The target is nuclear receptor 2C2-associated protein, or possibly one domain of it, and the binder is an antibody Fv with a heavy and a light chain. The site is made mostly of loops, with a little helix and strand, and it mixes exposed aromatic rings with polar and charged side chains.

Target sequence: MKNFKCRVSSVQNRAVKMFGSKYMFDNNEETCWSSDQGCPQWVELQSENGEKRISSFSIQFQGGFAGKDCVLEVKSSDSSDIISEPFYPEDVNTLQHFTLKTPKKGETFIFRFISSTDFFGRVVIYKLDVNED

Starting design: VH: EVQLVESGAEVKKPGASVKVSCKASGYTFTKFPTTWVRQAPGQGLEWMGWIYAGDGRTNYAQRLQGRVTMTTDTSTSTAYMELRSLRSDDTAVYYCARLVYGLILSEEEADQPWGQGTLVTVSS VL: DIQMTQSPSSLSASVGDRVTITCRASQSVRRNVNWYQQKPGKAPKLLISAAIFLQSGVPSRFSGSGSGTDFTLTISSLQPDDFATYYCQQWLNLRFTFGQGTKLEIK

Modelled complex:
Amino acid sequence: MKNFKCRVSSVQNRAVKMFGSKYMFDNNEETCWSSDQGCPQWVELQSENGEKRISSFSIQFQGGFAGKDCVLEVKSSDSSDIISEPFYPEDVNTLQHFTLKTPKKGETFIFRFISSTDFFGRVVIYKLDVNED
Amino acid sequence: EVQLVESGAEVKKPGASVKVSCKASGYTFTKFPTTWVRQAPGQGLEWMGWIYAGDGRTNYAQRLQGRVTMTTDTSTSTAYMELRSLRSDDTAVYYCARLVYGLILSEEEADQPWGQGTLVTVSS
Amino acid sequence: DIQMTQSPSSLSASVGDRVTITCRASQSVRRNVNWYQQKPGKAPKLLISAAIFLQSGVPSRFSGSGSGTDFTLTISSLQPDDFATYYCQQWLNLRFTFGQGTKLEIK
């Protein structure tokens, strides 16, 4: 992930070497981020080079461990307000594309998975990609 | 002790229905889905579906959609599987189980009880 | 639903042999595959989860490998207790499919 620093809510059993956040960005279908139990789970992308404008994003979940009720939250340096847009993934393992109603500008982009299709609230992501303007 | 205990064997005629029960003990019933798997004599394992007692969600095998209904009674920690419009090829041992899924198992998930199996014989 | 095809359907081997059983998925299931051992009259027993993780209490002679569509269960040195039928099972999207089974006979 170019020009973004990534943080995640949790890693299953703290096994960062196996399931850490970097595995969402290595273009490897066999590697993934796997969260711990509980809701919510989240992925935070912090821009390293000032504000970014995001028009769309793509997520590839593990089916059975998908975000269910989800929100993209965007915070800019110019405002204390958090701008948000809900999105509703399908419970499948194919890459899913989401186009924002309007592009969102900010420094911090949080993909918040308020609920999960997993019975224990876990989220598993093989790929997360954001499209800048 | 984690345990699943099924109802007794049944003999049915074609066209009838059967309802097999599965009583869970030793764990929080609503935390896990209960899965049903059947095995015809001399044949392999066939997944039938699961039910999650926490919220009532079900997922059924495509070949059984429309003929199977799974329910639970959380007050007795019991899952039920009903198969309708029975045919002779539905003769099988019916298992309830907690099947394993996930990339890393929690300690609680590693325990994977199976019921003892319920023989259902469908004959004219 | 995803089809799982096991090979061979049956197999005879001697104590001490290295045994390999394969399973092929009709589409990628990544590492979402388990392996089970079933002895006559008994419920299946989980051996390997997520393609590669050996379960507690399972002898170290058992191992699993693979990802995507092709998966392998290996017994490095066959023992008399290993007479059983073996099943692969995928769990992608929490929809489960078993392979047809491999019957292992020991000579």
């Amino acid at each position: 992930m170019k020009n973004f620093k990534c943080r995640v809510s949790s890693v299953q059993n703290r096994a960062v070497k196996m399931f850490g956040s970097k595995y969402m960005f290595d273009n490897n279908e066999e590697t993934c981020w796997s969260s711990d139990q509980g809701c919510p789970q989240w992925v935070e992308l912090q821009s390293e080079n000032g504000e970014k404008r995001i028009s769309s994003f793509s997520i590839q979940f593990q089916g059975g461990f998908a975000g269910k009720d989800c929100v993209l939250e965007v915070k800019s340096s110019d405002s204390s307000d958090i701008i948000s847009e809900p999105f509703y993934p399908e419970d499948v393992n194919t890459l899913q594309h989401f186009t924002l109603k309007t592009p969102k500008k900010g420094e911090t982009f949080i993909f918040r998975f308020i609920s999960s299709t997993d019975f224990f609230g876990r989220v598993v992501i093989y790929k997360l990609d954001v499209n800048e303007d | 002790e984690v345990q699943l205990v099924e109802s007794g064997a049944e003999v049915k005629k074609p066209g009838a229905s059967v309802k097999v029960s599965c009583k869970a003990s030793g764990y929080t019933f609503t935390k896990f889905p209960t899965t049903w798997v059947r095995q015809a004599p001399g044949q392999g394992l066939e997944w039938m579906g699961w039910i999650y007692a926490g919220d009532g969600r079900t997922n059924y095998a495509q070949r059984l959609q429309g003929r199977v209904t799974m329910t639970t009674d959380t007050s007795t920690s019991t899952a039920y599987m009903e198969l309708r419009s029975l045919r002779s090829d539905d003769t099988a041992v019916y298992y309830c189980a907690r099947l394993v899924y996930g990339l890393i198992l929690s300690e609680e998930e590693a325990d994977q009880p199976w019921g003892q199996g319920t023989l259902v014989t469908v004959s004219s | 639903d995803i089809q799982m095809t096991q090979s061979p359907s049956s197999l005879s081997a001697s104590v001490g042999d290295r045994v390999t059983i394969t399973c092929r998925a009709s589409q990628s299931v990544r590492r979402n595959v388990n392996w089970y051992q079933q002895k006559p009259g008994k419920a299946p027993k989980l051996l390997i989860s997520a393609a590669i993780f050996l379960q507690s209490g399972v002898p170290s002679r058992f191992s699993g490998s693979g990802s995507g569509t092709d998966f392998t269960l290996t017994i490095s040195s066959l023992q008399p207790d290993d007479f059983a039928t073996y099943y692969c099972q995928q769990w992608l999207n929490l929809r489960f499919t078993f392979g047809q089974g491999t019957k292992l006979e020991i000579k």

Residues are numbered sequentially along each chain, not by an antibody scheme. All structures and outcomes here come from computation, and none has been measured in an experiment.

At the start, heavy P33, W50, Y52, R57 and Y101 gather around target F119, while heavy F32 and E109 meet target F120. Heavy L103 and I104 lie against target F19. The light chain reaches target M18, E29, Q62, G64, N93 and Y126. Each step is compared with the current lead, initially this design.

The first step pairs heavy R57->L with heavy G102->K, and it comes out far behind in the prediction. R57, in CDR-H2, hydrogen-bonds to the backbone of target T117 and leans on F119, while G102, in CDR-H3, just grazes target F65. The variant cannot be placed reliably, so its contacts are unknown. Leucine cannot make the arginine's bond, and lysine may not fit where glycine sat, but the two effects cannot be separated.

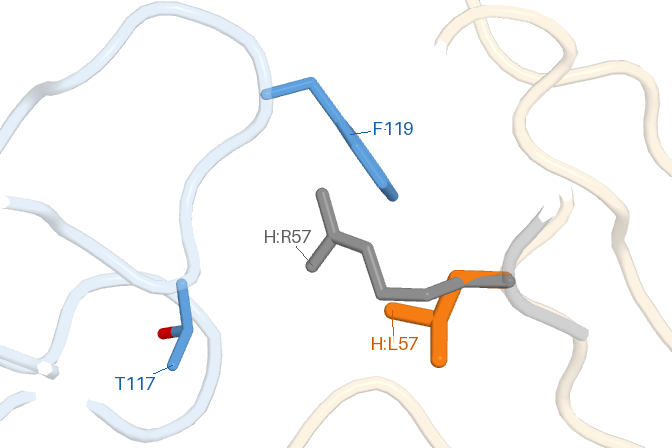
Heavy R57->L laid onto the earlier design's pose near target T117 and F119, with the old side chain gray, the new one orange and target residues blue. Dashes in these pictures mark polar contacts in a single prediction; the description keeps to bonds found in a majority of the models.

Heavy S106->T with light Q55->R leaves the prediction about where it was. Threonine only brushes target Q37, as serine did, and light position 55 has no consistent contact with the target as either residue. An extra methyl group or charge probably counts for little so far out on the edge. Neither change is kept.

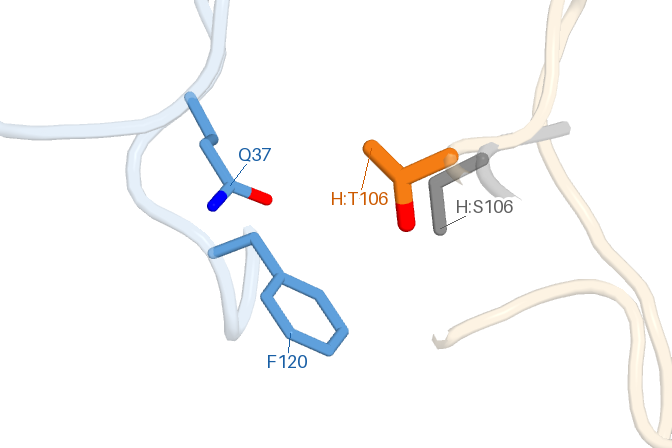
Heavy S106->T with target Q37 and F120.

Combining heavy Y101->W and light N32->K gives neither a predicted gain nor a loss. Tryptophan keeps the tyrosine's contact with target F119, gives up F65 and adds a backbone hydrogen bond to target R122. The lysine rests against target Q62, which asparagine had hydrogen-bonded, and bonds to Y126 instead. Light L92 gains a backbone bond to Q62, but heavy R57 and light L94 slip off F119. This looks like an even trade, and the lead stays.

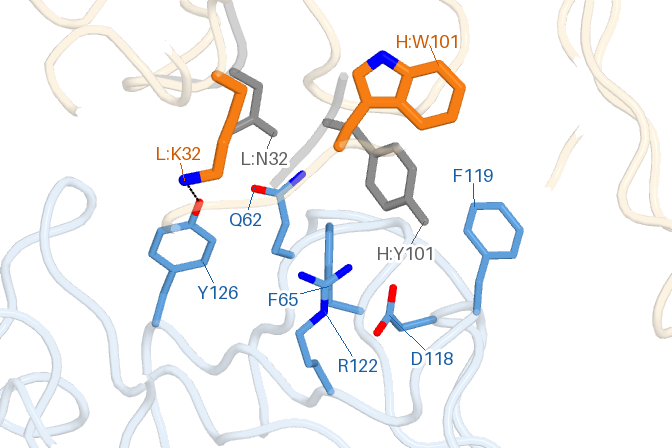
Heavy Y101->W and light N32->K among target Q62, F65, F119, R122 and Y126.

Heavy Y101->L, on its own, is predicted to bind about as well as the current lead. Leucine loses the ring's contacts with target F65 and F119 and makes a backbone hydrogen bond to R122. Light L94 now reaches F65, and heavy V100 takes over from E109 against target F120. Neighbors seem able to compensate here, so the tyrosine, though retained, does not appear essential.

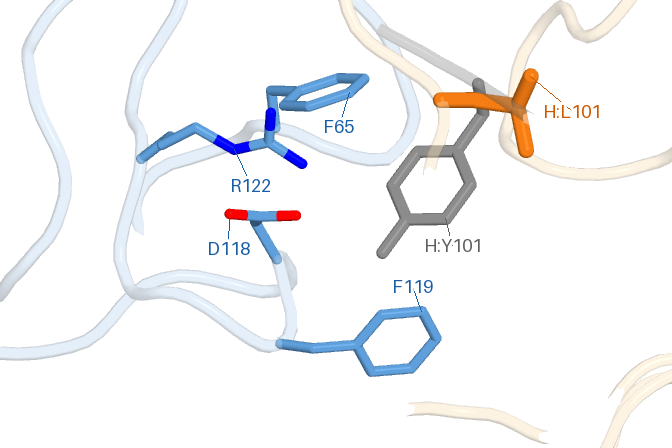
Heavy Y101->L beside target F65, D118, F119 and R122.

Next, heavy G102->L is predicted to destabilize the complex. The glycine's faint touch on target F65 gives way to a model too uncertain to read. Both larger residues tried here have left the pose in doubt, which suggests that the loop needs either the space or the backbone freedom that glycine provides.

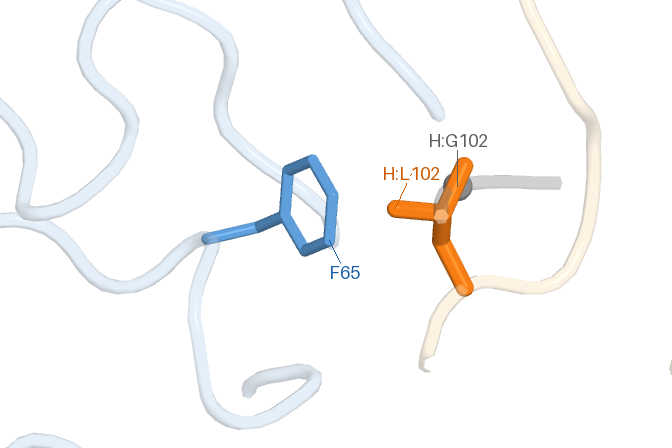
Heavy G102->L next to target F65.

One position along, heavy L103->F comes out ahead in the prediction. Leucine touched target F19, and phenylalanine keeps that contact while extending to C32 and V124. The broad, flat ring probably covers a hydrophobic patch that leucine only partly filled. Elsewhere, heavy Y101 gains a hydrogen bond to the backbone of target F119, and light R30 loses its bond to the backbone of E29. The F103 design becomes the current lead.

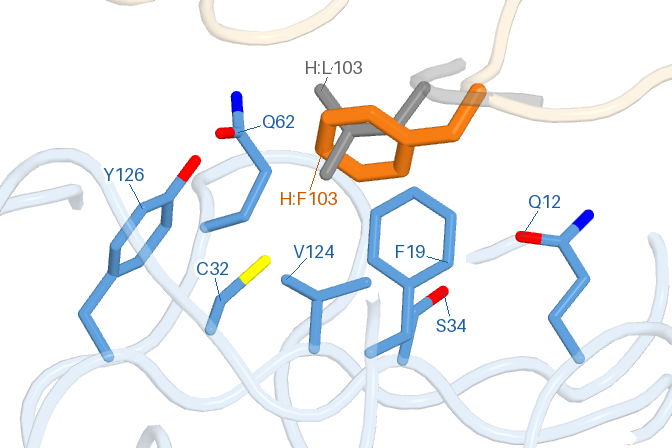
Heavy L103->F with target F19, C32, V124 and nearby residues.

Light R30->L, in CDR-L1, makes no real difference to the prediction. In the current lead, the arginine hydrogen-bonds to the side chain and backbone of target N93 and lies along Y126. Leucine keeps only the Y126 contact, and heavy Y101 loses bonds to target D118 and F119. Nonpolar contact with Y126 may be the useful part of this position, since a hydrogen bond at an exposed surface often does little more than replace one to water. Arginine stays for now.

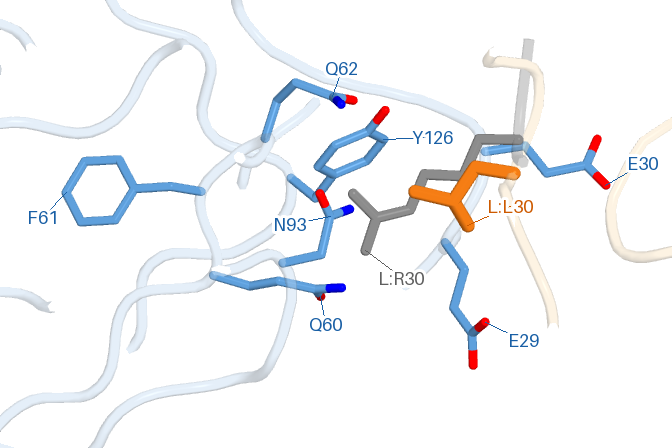
Light R30->L near target E29, N93 and Y126.

Light R31->N together with light L92->S is a predicted loss. R31 only skims target E30, and asparagine is similarly distant from E30 and Y126. In CDR-L3, L92 sat against target N93, which the smaller serine hardly reaches. Light R30 also loses a bond to that residue, and light F53 comes away from target F19. Either the thinner packing or the removal of a positive charge near E30 could be responsible.

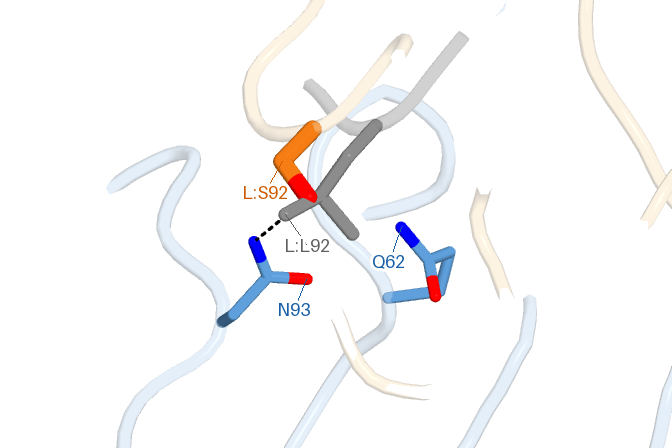
Light L92->S beside target Q62 and N93.

With heavy F103->L and light R31->K, the design is predicted to bind worse. Leucine retreats to target F19 alone, leaving C32 and V124, and heavy I104 loses touch with target N13. Lysine keeps both the arginine's charge and its marginal contact with target E30. Since F103 was a predicted gain by itself, undoing it is the likelier cause, although the lysine may contribute.

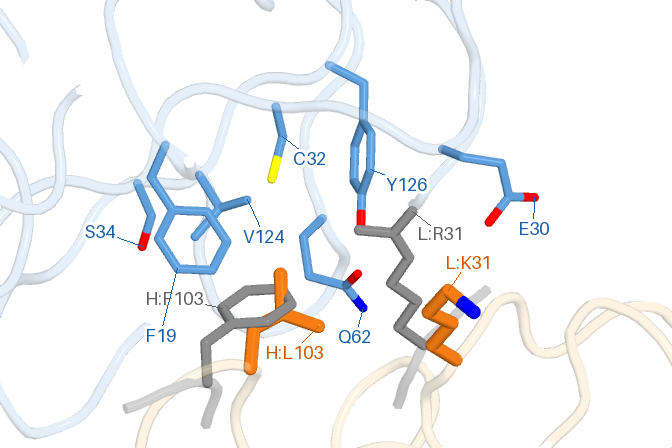
Heavy F103->L and light R31->K with target F19, E30, C32 and V124.

The pair light R31->D and light F53->Q falls behind in the prediction. F53, in CDR-L2, covers target M18 and F19 on a helical stretch, whereas glutamine scarcely meets M18. Aspartate drifts from target E30 to a glancing contact with Y126, and light R30 and N93 each lose a hydrogen bond to target N93. A polar amide is a poor match for a greasy surface, and an acid may be repelled by E30, so both changes are suspects.

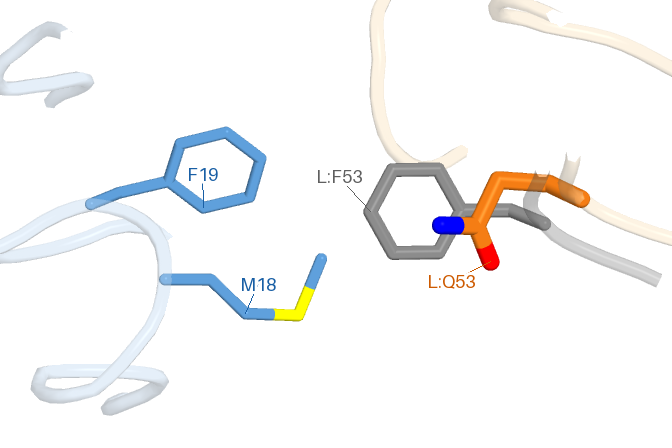
Light F53->Q facing target M18 and F19.

Changing light L92->P and light L94->Y is predicted to destabilize the complex. Tyrosine keeps the leucine's contacts with target G64 and F119, adds F65 and hydrogen-bonds to D118. Meanwhile heavy Y101 loses those same partners, F65 and D118, so the new ring may simply displace an existing one. Proline trades firm contact with target N93 for slight touches on Q62, G63 and N93, and it may also constrain the loop. New contacts are not always net additions.

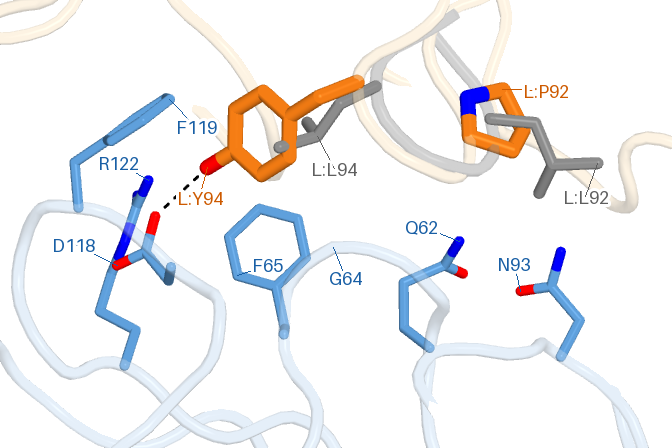
Light L94->Y and L92->P among target Q62, G64, F65, N93, D118 and F119.

Heavy R57->H plus heavy S106->H also registers as a predicted loss. H106 engages more than serine did, hydrogen-bonding to target Q37 and pressing against Q37 and F120. The shorter H57, however, no longer reaches target F119. Heavy W50 leaves that ring too, and heavy Y101 loses its bonds to D118 and F119. Loosening around F119 plausibly outweighs the additions at the edge, though either histidine could have caused it.

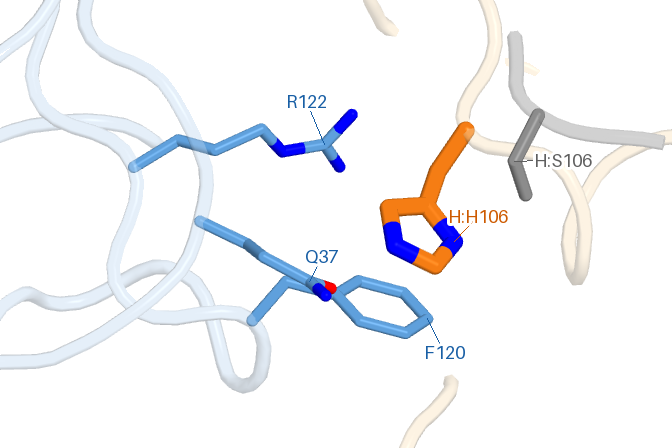
Heavy S106->H with target Q37, F120 and R122.

Light R30->K with light L92->D is predicted to bind better. Lysine holds the contact with target Y126 and releases the arginine's hydrogen bonds to target N93. Aspartate, where leucine had only nonpolar contact, bonds through its backbone to target Q62 and N93 and through its side chain to N93. The amides in this corner seem to suit such a polar partner. Heavy F103 also reaches target S34, while heavy R57 and Y101 give up some contacts around F119. Neither change is tested alone, and both enter the current lead.

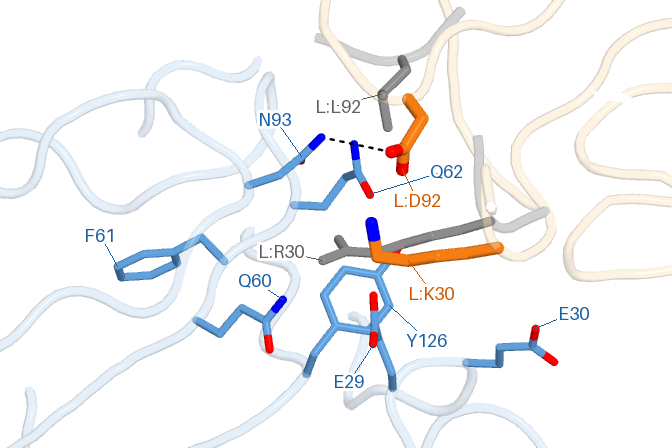
Light R30->K and L92->D near target Q62, N93 and Y126.

On this new background, light R31->D alone produces a large predicted loss. The arginine now hydrogen-bonds to the backbone of target E30, and aspartate makes no lasting contact at all. Heavy K31 also leaves target F120, and heavy F103 leaves S34. Besides removing a hydrogen-bond donor, the change puts a negative charge near target E29 and E30, and repulsion is a reasonable explanation for the size of the effect.

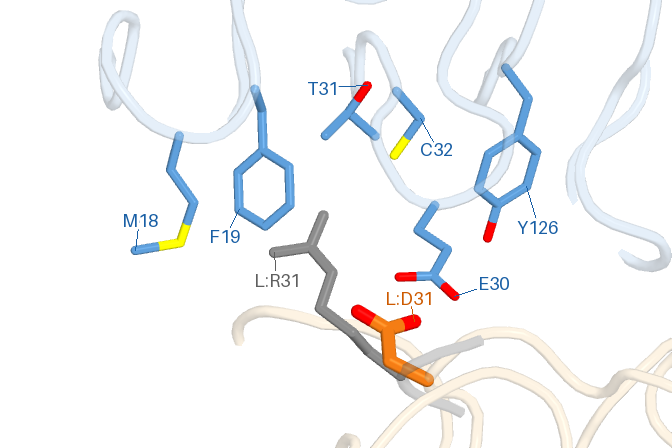
Light R31->D with target E30, T31, C32 and Y126.

A design carrying light K30->R and light R31->S trails the current lead in the prediction. R30 keeps target Y126, adds contact with E30 and bonds to the backbone of E29. Serine cannot sustain R31's bond to the backbone of E30. Light S28 gains a bond to target E30 as light S67 loses one, and heavy Y52 lifts off target F119. Arginine at light 30 apparently does not make up for its absence at 31, although the pairing leaves the cause uncertain.

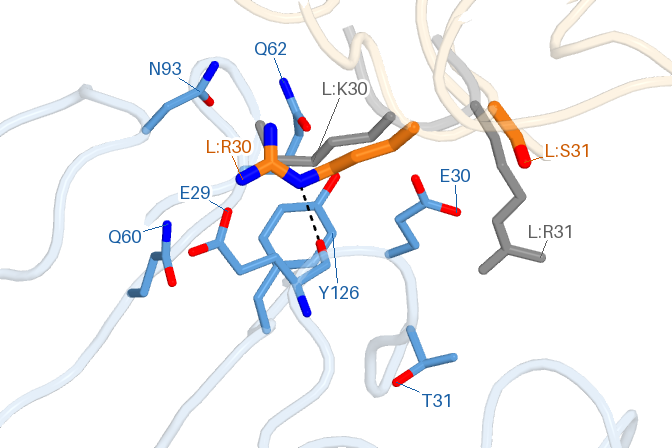
Light K30->R and R31->S near target E29, E30 and Y126.

Light N32->G with light L94->K is predicted to stabilize the complex. Glycine drops the asparagine's hydrogen bonds to target Q62 and Y126. L94 was touching target G63, while the longer lysine runs past G64 to D91, forming a salt bridge and a hydrogen bond to its backbone. Heavy Y101 settles against target G64 and F119, and light D92 loses its backbone bonds but still hydrogen-bonds to target Q62 and N93. The charge pair is an appealing explanation, but glycine may help by letting the loops resettle. Both changes are carried forward.

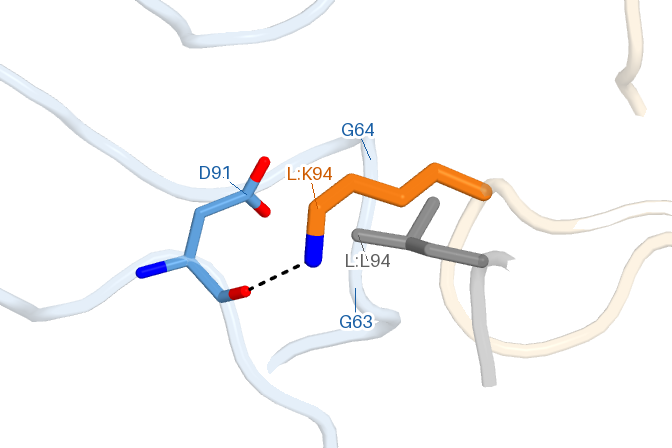
Light L94->K with target G63, G64 and D91.

Heavy Y52->I combined with heavy F103->L comes out behind in the prediction. Isoleucine still touches target F119, as tyrosine did. Leucine keeps target F19 and V124 but loses C32. Heavy R57 drops its bond to the backbone of target T117 and heavy Y101 leaves G64, despite some new light-chain contacts. The result fits the earlier preference for a ring at heavy 103, though the smaller residue at 52 may share the cost.

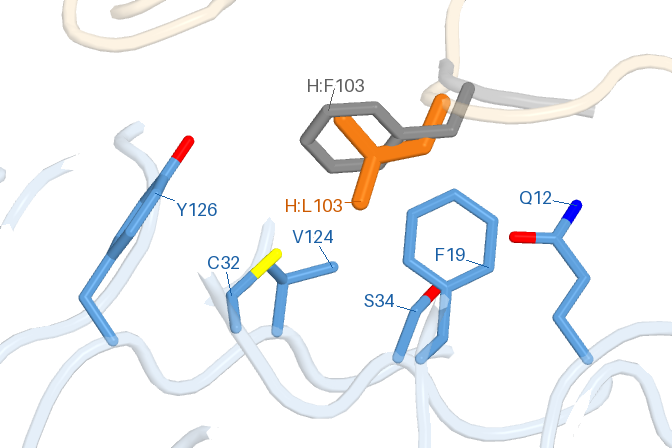
Heavy F103->L with target F19, C32 and V124.

The best design overall carries heavy L103->F and light R30->K, N32->G, L92->D and L94->K. It is predicted to bind far better than the starting design, and its interface is modelled with confidence.

Final design: VH: EVQLVESGAEVKKPGASVKVSCKASGYTFTKFPTTWVRQAPGQGLEWMGWIYAGDGRTNYAQRLQGRVTMTTDTSTSTAYMELRSLRSDDTAVYYCARLVYGFILSEEEADQPWGQGTLVTVSS VL: DIQMTQSPSSLSASVGDRVTITCRASQSVKRGVNWYQQKPGKAPKLLISAAIFLQSGVPSRFSGSGSGTDFTLTISSLQPDDFATYYCQQWDNKRFTFGQGTKLEIK

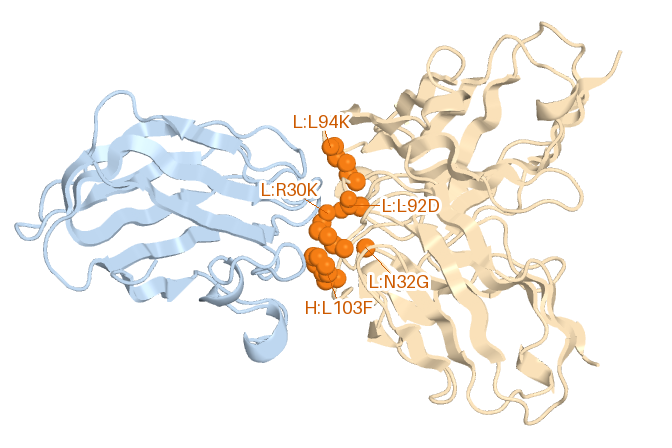
The whole final complex, with the target pale blue, the binder pale orange and the side chains that differ from the start as orange spheres.

For this target, the predictions favor hydrophobic cover over the exposed rings and matched polar groups around them. Heavy P33, W50, Y52 and Y101 surround target F119, with heavy R57 bonding to nearby T117. Heavy K31, F32 and E109 meet target F120, and E109 also pairs with R122. The best-supported gain is an aromatic side chain at heavy 103, spanning target F19, C32 and V124, with heavy I104 and light F53 completing the cover over F19 and M18.

On the light chain, the predictions favor keeping arginine at 31 near target E30 and a side chain at 30 that can lie along Y126. They also favor aspartate at 92 for target Q62 and N93, and lysine at 94 for target D91, with the caution that these arrived alongside K30 and G32, respectively. Heavy 101 appears fairly tolerant. The clearest things to avoid are an acid at light 31, a bulky replacement for heavy G102 and a return to leucine at heavy 103. Replacing heavy R57 or light F53 also looks unfavorable, though that evidence comes only from paired changes.